Substitutions in a nanobody against the DnaJC3 J domain

The nanobody covered a mostly helical surface on the J domain of chicken DnaJ homolog subfamily C member 3, where aromatic and aliphatic side chains lay among charged ones. All structures and binding effects described here came from modelling, and none should be taken as an experimental result.

Target sequence: DYYKILGVKRNARKQEIIKAYRKLASQWHPDNFQSEEEKKKAEKKFIDIAAAKEVLTDPEMRRKFDAGE

Starting nanobody: EVQLVESGGGLVQPGGSLRLSCAASGRTFDLDVMGWYRQAPGKGRELVAGIDTLIDYTGYADSVKGRFTISRDNAKNTLYLQMNSLRPEDTAVYYCAFASSILLFFRHGKAHYWGQGTLVTVSS

Modelled complex:
């Protein structure tokens, strides 16, 4: 659930989604971590965060996601 | 529609420097990821450098770290690649790109818009 990944409501506007992305992506960017294990865990979270932003900020992709497609 | 025009390529001797420019025209809002790929003759296209402006992230391929610097002029909507200490292995066609997806750009070499490419030849 992309909305839960970003911590935003389902009616969130694009600017709210981008704001959540900036905060979470900056927090979980693998470059902020030292050990390879921590980098790998952060990368997994970062991938989910980036995917959520991409889907929810594109009107067509968001429509398809919301419709269960 | 966004159009990307690269310039600054050419022939240079090893150890030399070049600065590539990529002028973007049209509406580039939502294209927060931008960068450079290159393709050497007979080889696949590879990442050189990229920026995600939403999170102030800059990434480089290991082969160019410390020699190349990517930068951007927001007022001119222009992306730059400063290439120092050039080697024959840097010979390639360099393509600029603008995109909205950090994952598609950095991991999969995909972008919404690509330039036509500018040739850089490093030869003695």
């Amino acid at each position: 659930d992309y909305y839960k990944i970003l911590g935003v409501k389902r009616n969130a506007r694009k600017q709210e989604i981008i704001k959540a992305y900036r905060k979470l992506a900056s927090q979980w960017h693998p470059d902020n971590f030292q050990s390879e294990e921590e980098k790998k865990k952060a990368e997994k979270k970062f991938i989910d965060i980036a995917a959520a932003k991409e889907v929810l900020t594109d009107p067509e992709m968001r429509r398809k996601f919301d419709a269960g497609e | 529609e966004v159009q990307l025009v690269e310039s600054g390529g050419g022939l240079v001797q090893p150890g030399g420097s070049l600065r590539l420019s990529c002028a973007a025209s049209g509406r580039t809002f939502d294209l927060d990821v931008m960068g450079w790929y290159r393709q050497a003759p007979g080889k696949g296209r590879e990442l050189v450098a990229g920026i995600d402006t939403l999170i102030d992230y800059t990434g480089y391929a290991d082969s160019v770290k410390g020699r190349f610097t990517i930068s951007r002029d927001n007022a001119k909507n222009t992306l730059y690649l400063q290439m120092n200490s050039l080697r024959p292995e840097d010979t390639a066609v360099y393509y600029c790109a603008f995109a909205s997806s950090i994952l598609l750009f950095f991991r999969h070499g995909k972008a919404h818009y690509w330039g036509q490419g500018t040739l850089v030849t490093v030869s003695s």

Residues are numbered sequentially along each chain, without an antibody numbering scheme. Each step made one substitution in the incumbent, the best design up to that point, and was compared with it.

Step 1. Threonine was put in place of the binder's Asp30, a CDR1 residue that formed a salt bridge with target Lys14. Predicted affinity decreased, and the starting design stayed. The variant had no reliable pose, so its contacts were unknown, but a neutral threonine could not have supplied the charge that paired with the lysine.

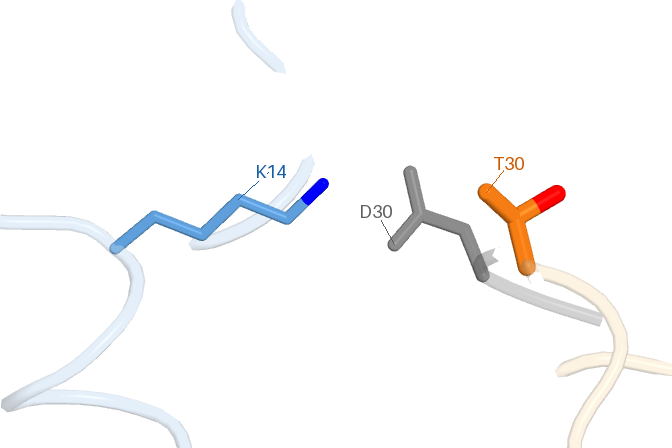
Threonine in place of Asp30 near target Lys14, with the old side chain gray, the new one orange and target residues blue. Dashes in these pictures mark polar contacts in a single prediction; the text follows the consensus of the predictions, so the two can differ.

Step 2. In CDR2, isoleucine replaced Asp52, which had been hydrogen-bonded to target Tyr21. This variant was predicted to bind worse and was dropped. It could not be placed on the target with confidence. Isoleucine's side chain cannot form hydrogen bonds, which may have been part of the cost.

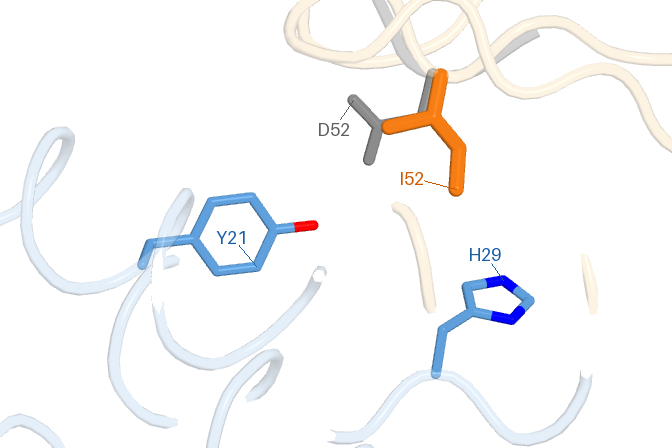
Isoleucine in place of Asp52, laid onto the earlier design's pose beside target Tyr21 and His29.

Step 3. Serine was tried in place of Asp30, the partner of target Lys14. The substitution was predicted to be damaging and was not kept. Again the pose was uncertain. Two small hydroxyl side chains had now fallen short here, suggesting that the negative charge mattered.

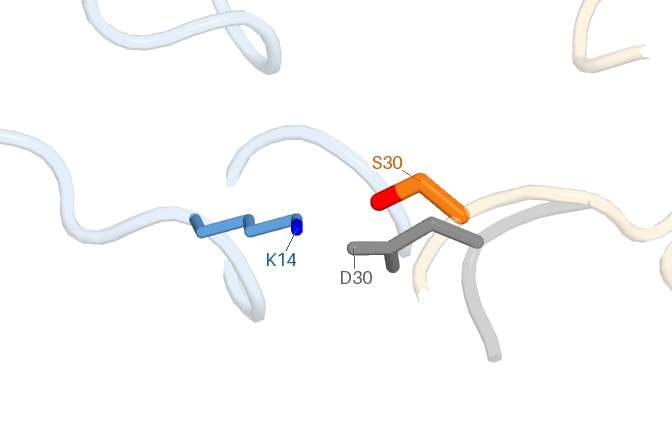
Serine in place of Asp30, laid onto the earlier design's pose near target Lys14.

Step 4. Threonine took the place of Asp52 and its hydrogen bond to target Tyr21. Predicted affinity decreased, leaving the incumbent unchanged. No dependable pose emerged, but a hydroxyl group was apparently no substitute for the carboxylate.

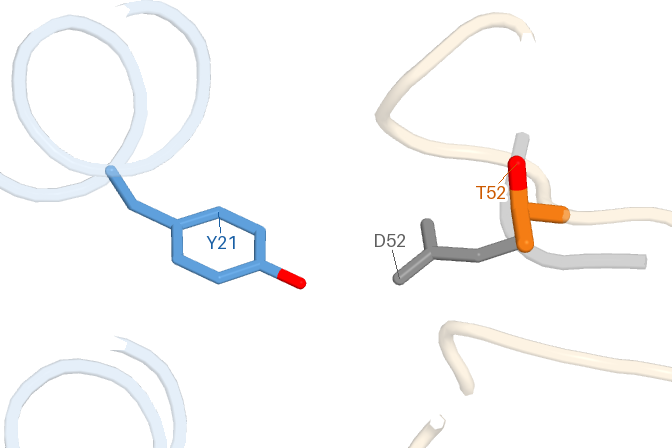
Threonine in place of Asp52, with target Tyr21.

Step 5. Arginine was introduced in place of Tyr57, a CDR2 residue that rested against His29 in a target loop. Predicted affinity increased greatly, and the variant became the incumbent. Arg57 still lay against His29 and added hydrogen bonds to it and to target Asn32. Its long side chain and multiple donors probably suited this polar edge. Elsewhere, binder Asp32 gained a salt bridge with target Lys53, while binder Ser100 lost its backbone hydrogen bond to that lysine and several packing contacts shifted, so the benefit may not have been purely local.

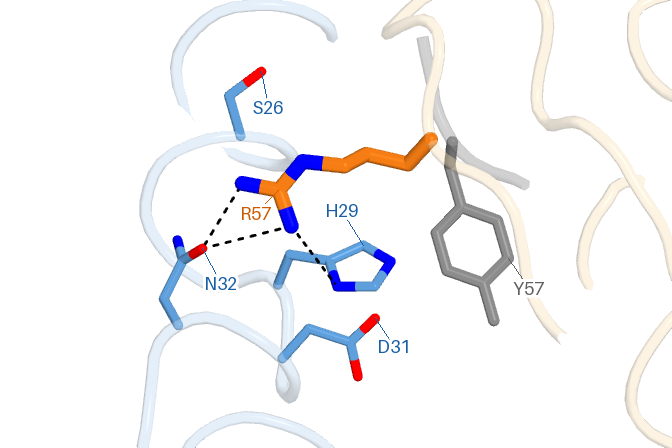
Arginine in place of Tyr57, with target Ser26, His29, Asp31 and Asn32.

Step 6. In CDR3, arginine replaced His108, which had no consistent contact with the target. The substitution was predicted to be tolerated, with no real gain, and was not adopted. The arginine found no steady partner either, which probably explained the neutral result.

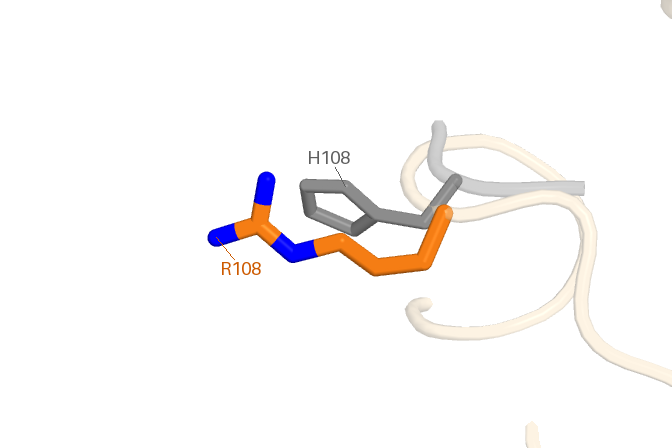
Arginine in place of His108, with no target residue close enough to be drawn.

Step 7. Lysine went in place of Arg107, a CDR3 residue that formed a salt bridge with target Glu43 and leaned on Ile47. Predicted affinity was about the same, so arginine stayed. Lys107 kept the salt bridge without the Ile47 contact, suggesting that either positive side chain could serve.

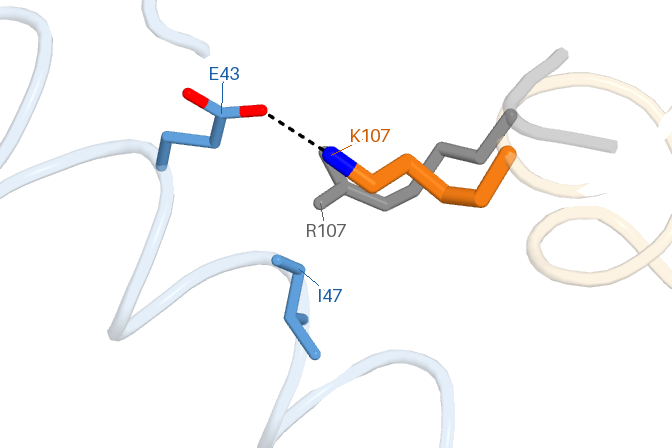
Lysine in place of Arg107, with target Glu43 and Ile47.

Step 8. Asparagine was placed at position 52, where the binder's aspartate was hydrogen-bonded to target Tyr21. The variant was predicted to bind worse and was set aside. Asn52 preserved the hydrogen bond, while binder Ile55 gained contact with target Phe46 and binder Leu54 lost contact with target Lys53. These shifts did not clearly explain the result. A charged carboxylate may simply have been a better acceptor than the similarly sized amide.

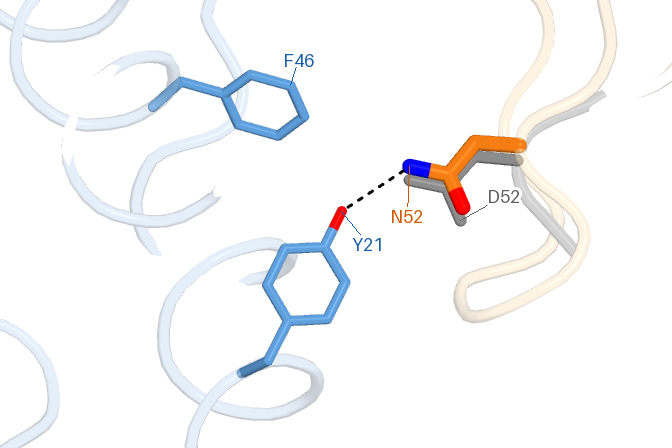
Asparagine in place of Asp52, with target Tyr21 and Phe46.

Step 9. Isoleucine replaced Leu104, a CDR3 residue without a steady target contact. The change was predicted to be advantageous and was carried forward alongside Arg57. Ile104 lay against target Glu54, binder Ser101 regained packing on that glutamate, and binder Ser100 recovered its backbone hydrogen bond to target Lys53. Binder Leu54 traded target Lys53 for Ile18, and binder Ile102 lost its contact with Tyr21 and a backbone hydrogen bond to Glu54. Branching nearer the backbone may have reseated the loop more favorably.

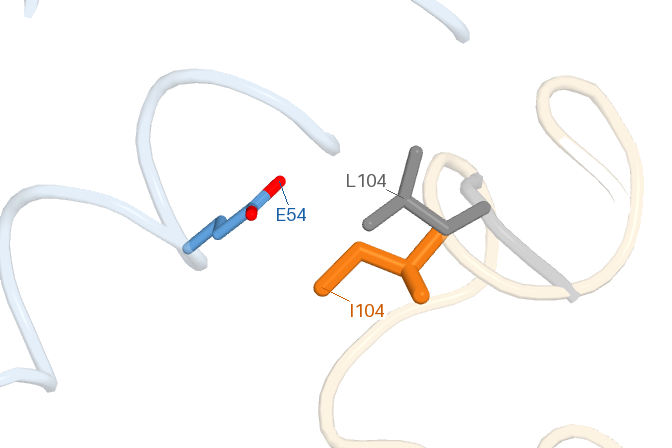
Isoleucine in place of Leu104, with target Glu54.

Step 10. Tyrosine was put in place of the binder's Asp32, in CDR1, which formed a salt bridge with target Lys53. Predicted affinity decreased, and the aspartate was retained. The tyrosine packed against Lys53, but this evidently did not make up for the lost charge pair.

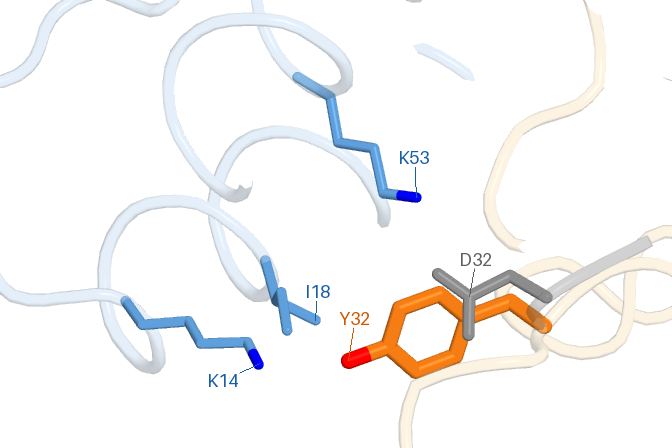
Tyrosine in place of binder Asp32, with target Lys14, Ile18 and Lys53.

Step 11. Lysine was again tried in place of Arg107, whose only steady contact in this incumbent was with target Ile47. The exchange was predicted to be tolerated but no better, and the incumbent stood. Lys107 only grazed Ile47, which again implied that this packing counted for little.

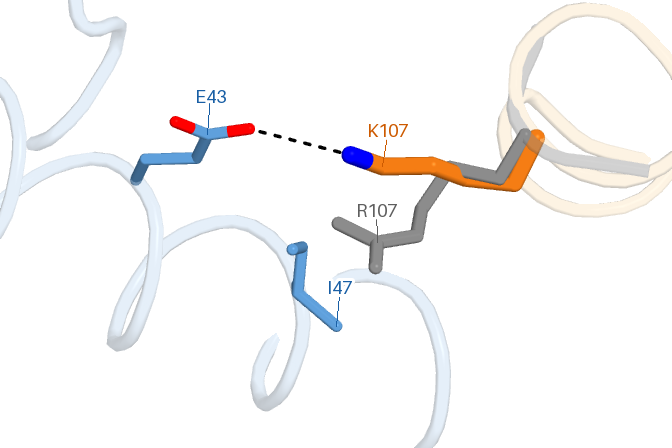
Lysine in place of Arg107 in the Ile104 design, with target Glu43 and Ile47.

Step 12. Histidine replaced Asp52, which now both packed against target Tyr21 and hydrogen-bonded to it. The variant was predicted to bind far worse and was discarded. Its pose was too uncertain to interpret. Like the other replacements here, histidine lacked the negative charge, and its bulky ring may have added crowding.

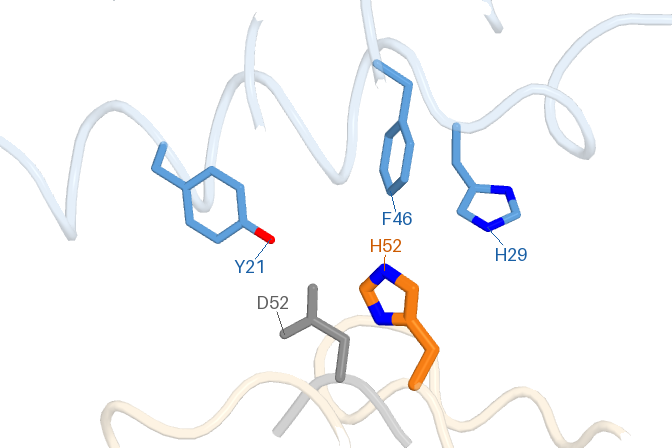
Histidine in place of Asp52, with target Tyr21, His29 and Phe46.

Step 13. Phenylalanine took the place of Ser101, a CDR3 residue that lay against target Glu54 and hydrogen-bonded to it. This was predicted to be severely damaging, so serine remained. The ring settled on target Ala50 instead, and the pose shifted. Binder Ile102 lost target Phe46, and binder Leu103 moved onto it from Ala50 and Ala51. A new salt bridge from binder Arg57 to target Asp31 did not compensate. The site probably had too little room for a ring.

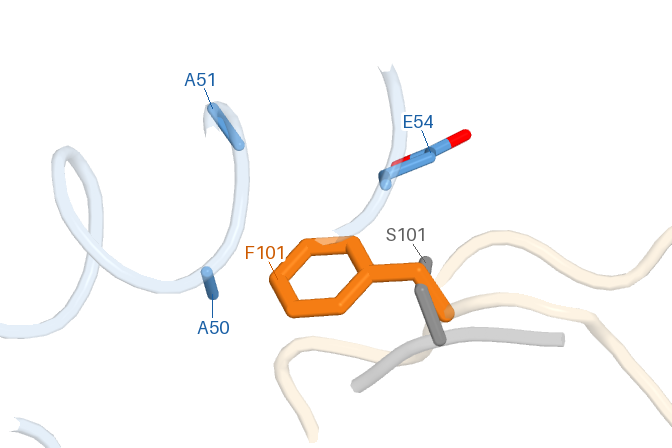
Phenylalanine in place of Ser101, with target Ala50, Ala51 and Glu54.

Step 14. Arginine was tried again in place of His108, which still had no consistent target contact. Predicted affinity increased, and this variant became the incumbent. Arg108 now formed a salt bridge with target Glu54. The only sequence difference from step 6 was Ile104, which had presumably positioned the loop so that the arginine could reach.

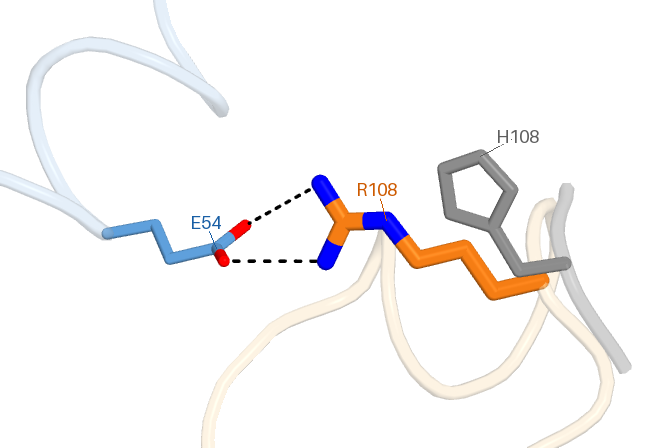
Arginine in place of His108, with target Glu54.

Step 15. Asparagine replaced Ser101, which packed on target Glu54 and shared a hydrogen bond with it. Predicted affinity decreased sharply, and the substitution was dropped. Asn101 kept both contacts and added a hydrogen bond to the backbone of target Ala50, while binder Leu103 gained target Ile47. However, binder Arg108 lost its salt bridge and Ile102 lost contact with Ala50. As with phenylalanine, a larger side chain seemed to disturb its neighbors.

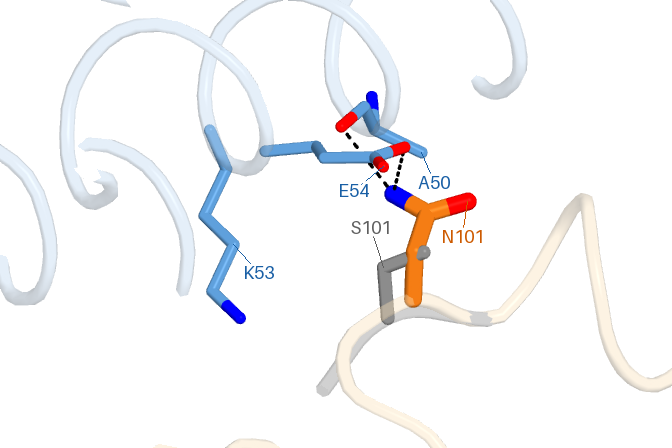
Asparagine in place of Ser101, with target Ala50, Lys53 and Glu54.

Step 16. Alanine was put in place of Leu103, the CDR3 residue covering target Ala50 and Ala51. The variant was predicted to bind much worse and was not kept. Ala103 scarcely reached Ala50. Also lost were the binder's Ser101 hydrogen bond to Glu54, Ile102 contact with Ala50 and Arg107 salt bridge with Glu43. Leucine probably filled the space over the two small alanines and anchored the loop.

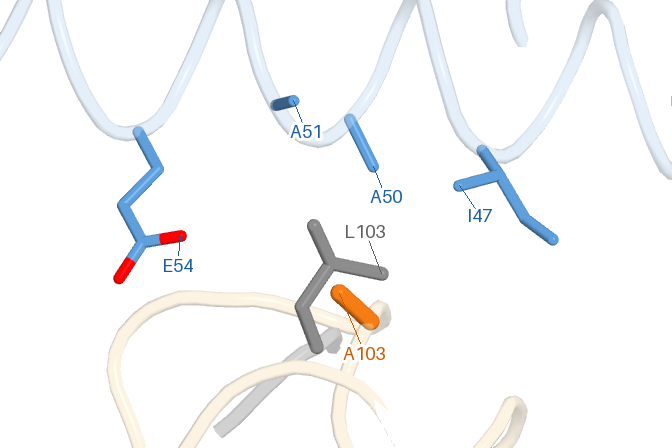
Alanine in place of Leu103, with target Ile47, Ala50, Ala51 and Glu54.

The best design was the incumbent from step 14, carrying Arg57, Ile104 and Arg108. It had a confidently modelled interface and was predicted to bind far better than the starting nanobody.

Final nanobody: EVQLVESGGGLVQPGGSLRLSCAASGRTFDLDVMGWYRQAPGKGRELVAGIDTLIDRTGYADSVKGRFTISRDNAKNTLYLQMNSLRPEDTAVYYCAFASSILIFFRRGKAHYWGQGTLVTVSS

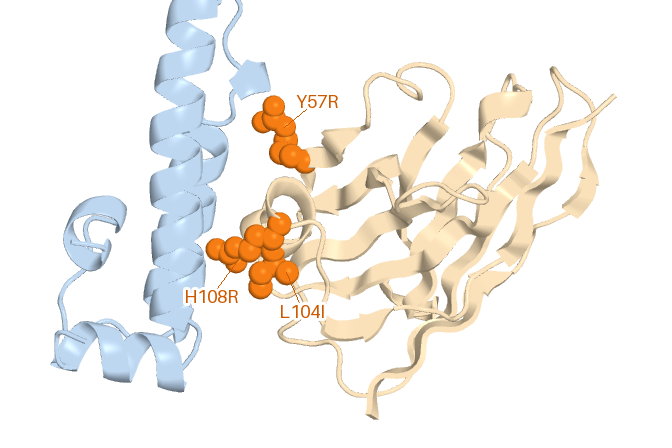
The whole final complex, with the target pale blue, the binder pale orange and side chains that differ from the start as orange spheres.

For this target, the predictions favored an aliphatic center bordered by matched charges. Binder Leu54 and Ile55 covered target Ile18, Tyr21, Arg22 and Ala25, although neither was varied. Binder Ile102, also unvaried, and Leu103 covered target Phe46, Ala50 and Ala51. Around them, the predictions favored aspartates at binder positions 30, 32 and 52, facing target Lys14, Lys53 and Tyr21 respectively, and arginine at 57 for target His29 and Asn32. Target Glu54 was best served by a small serine at 101, isoleucine at 104 and, with that isoleucine present, arginine at 108. Either arginine or lysine suited position 107, near target Glu43. The changes to avoid, by these predictions, were neutralizing any of the three aspartates, enlarging Ser101 and shrinking Leu103.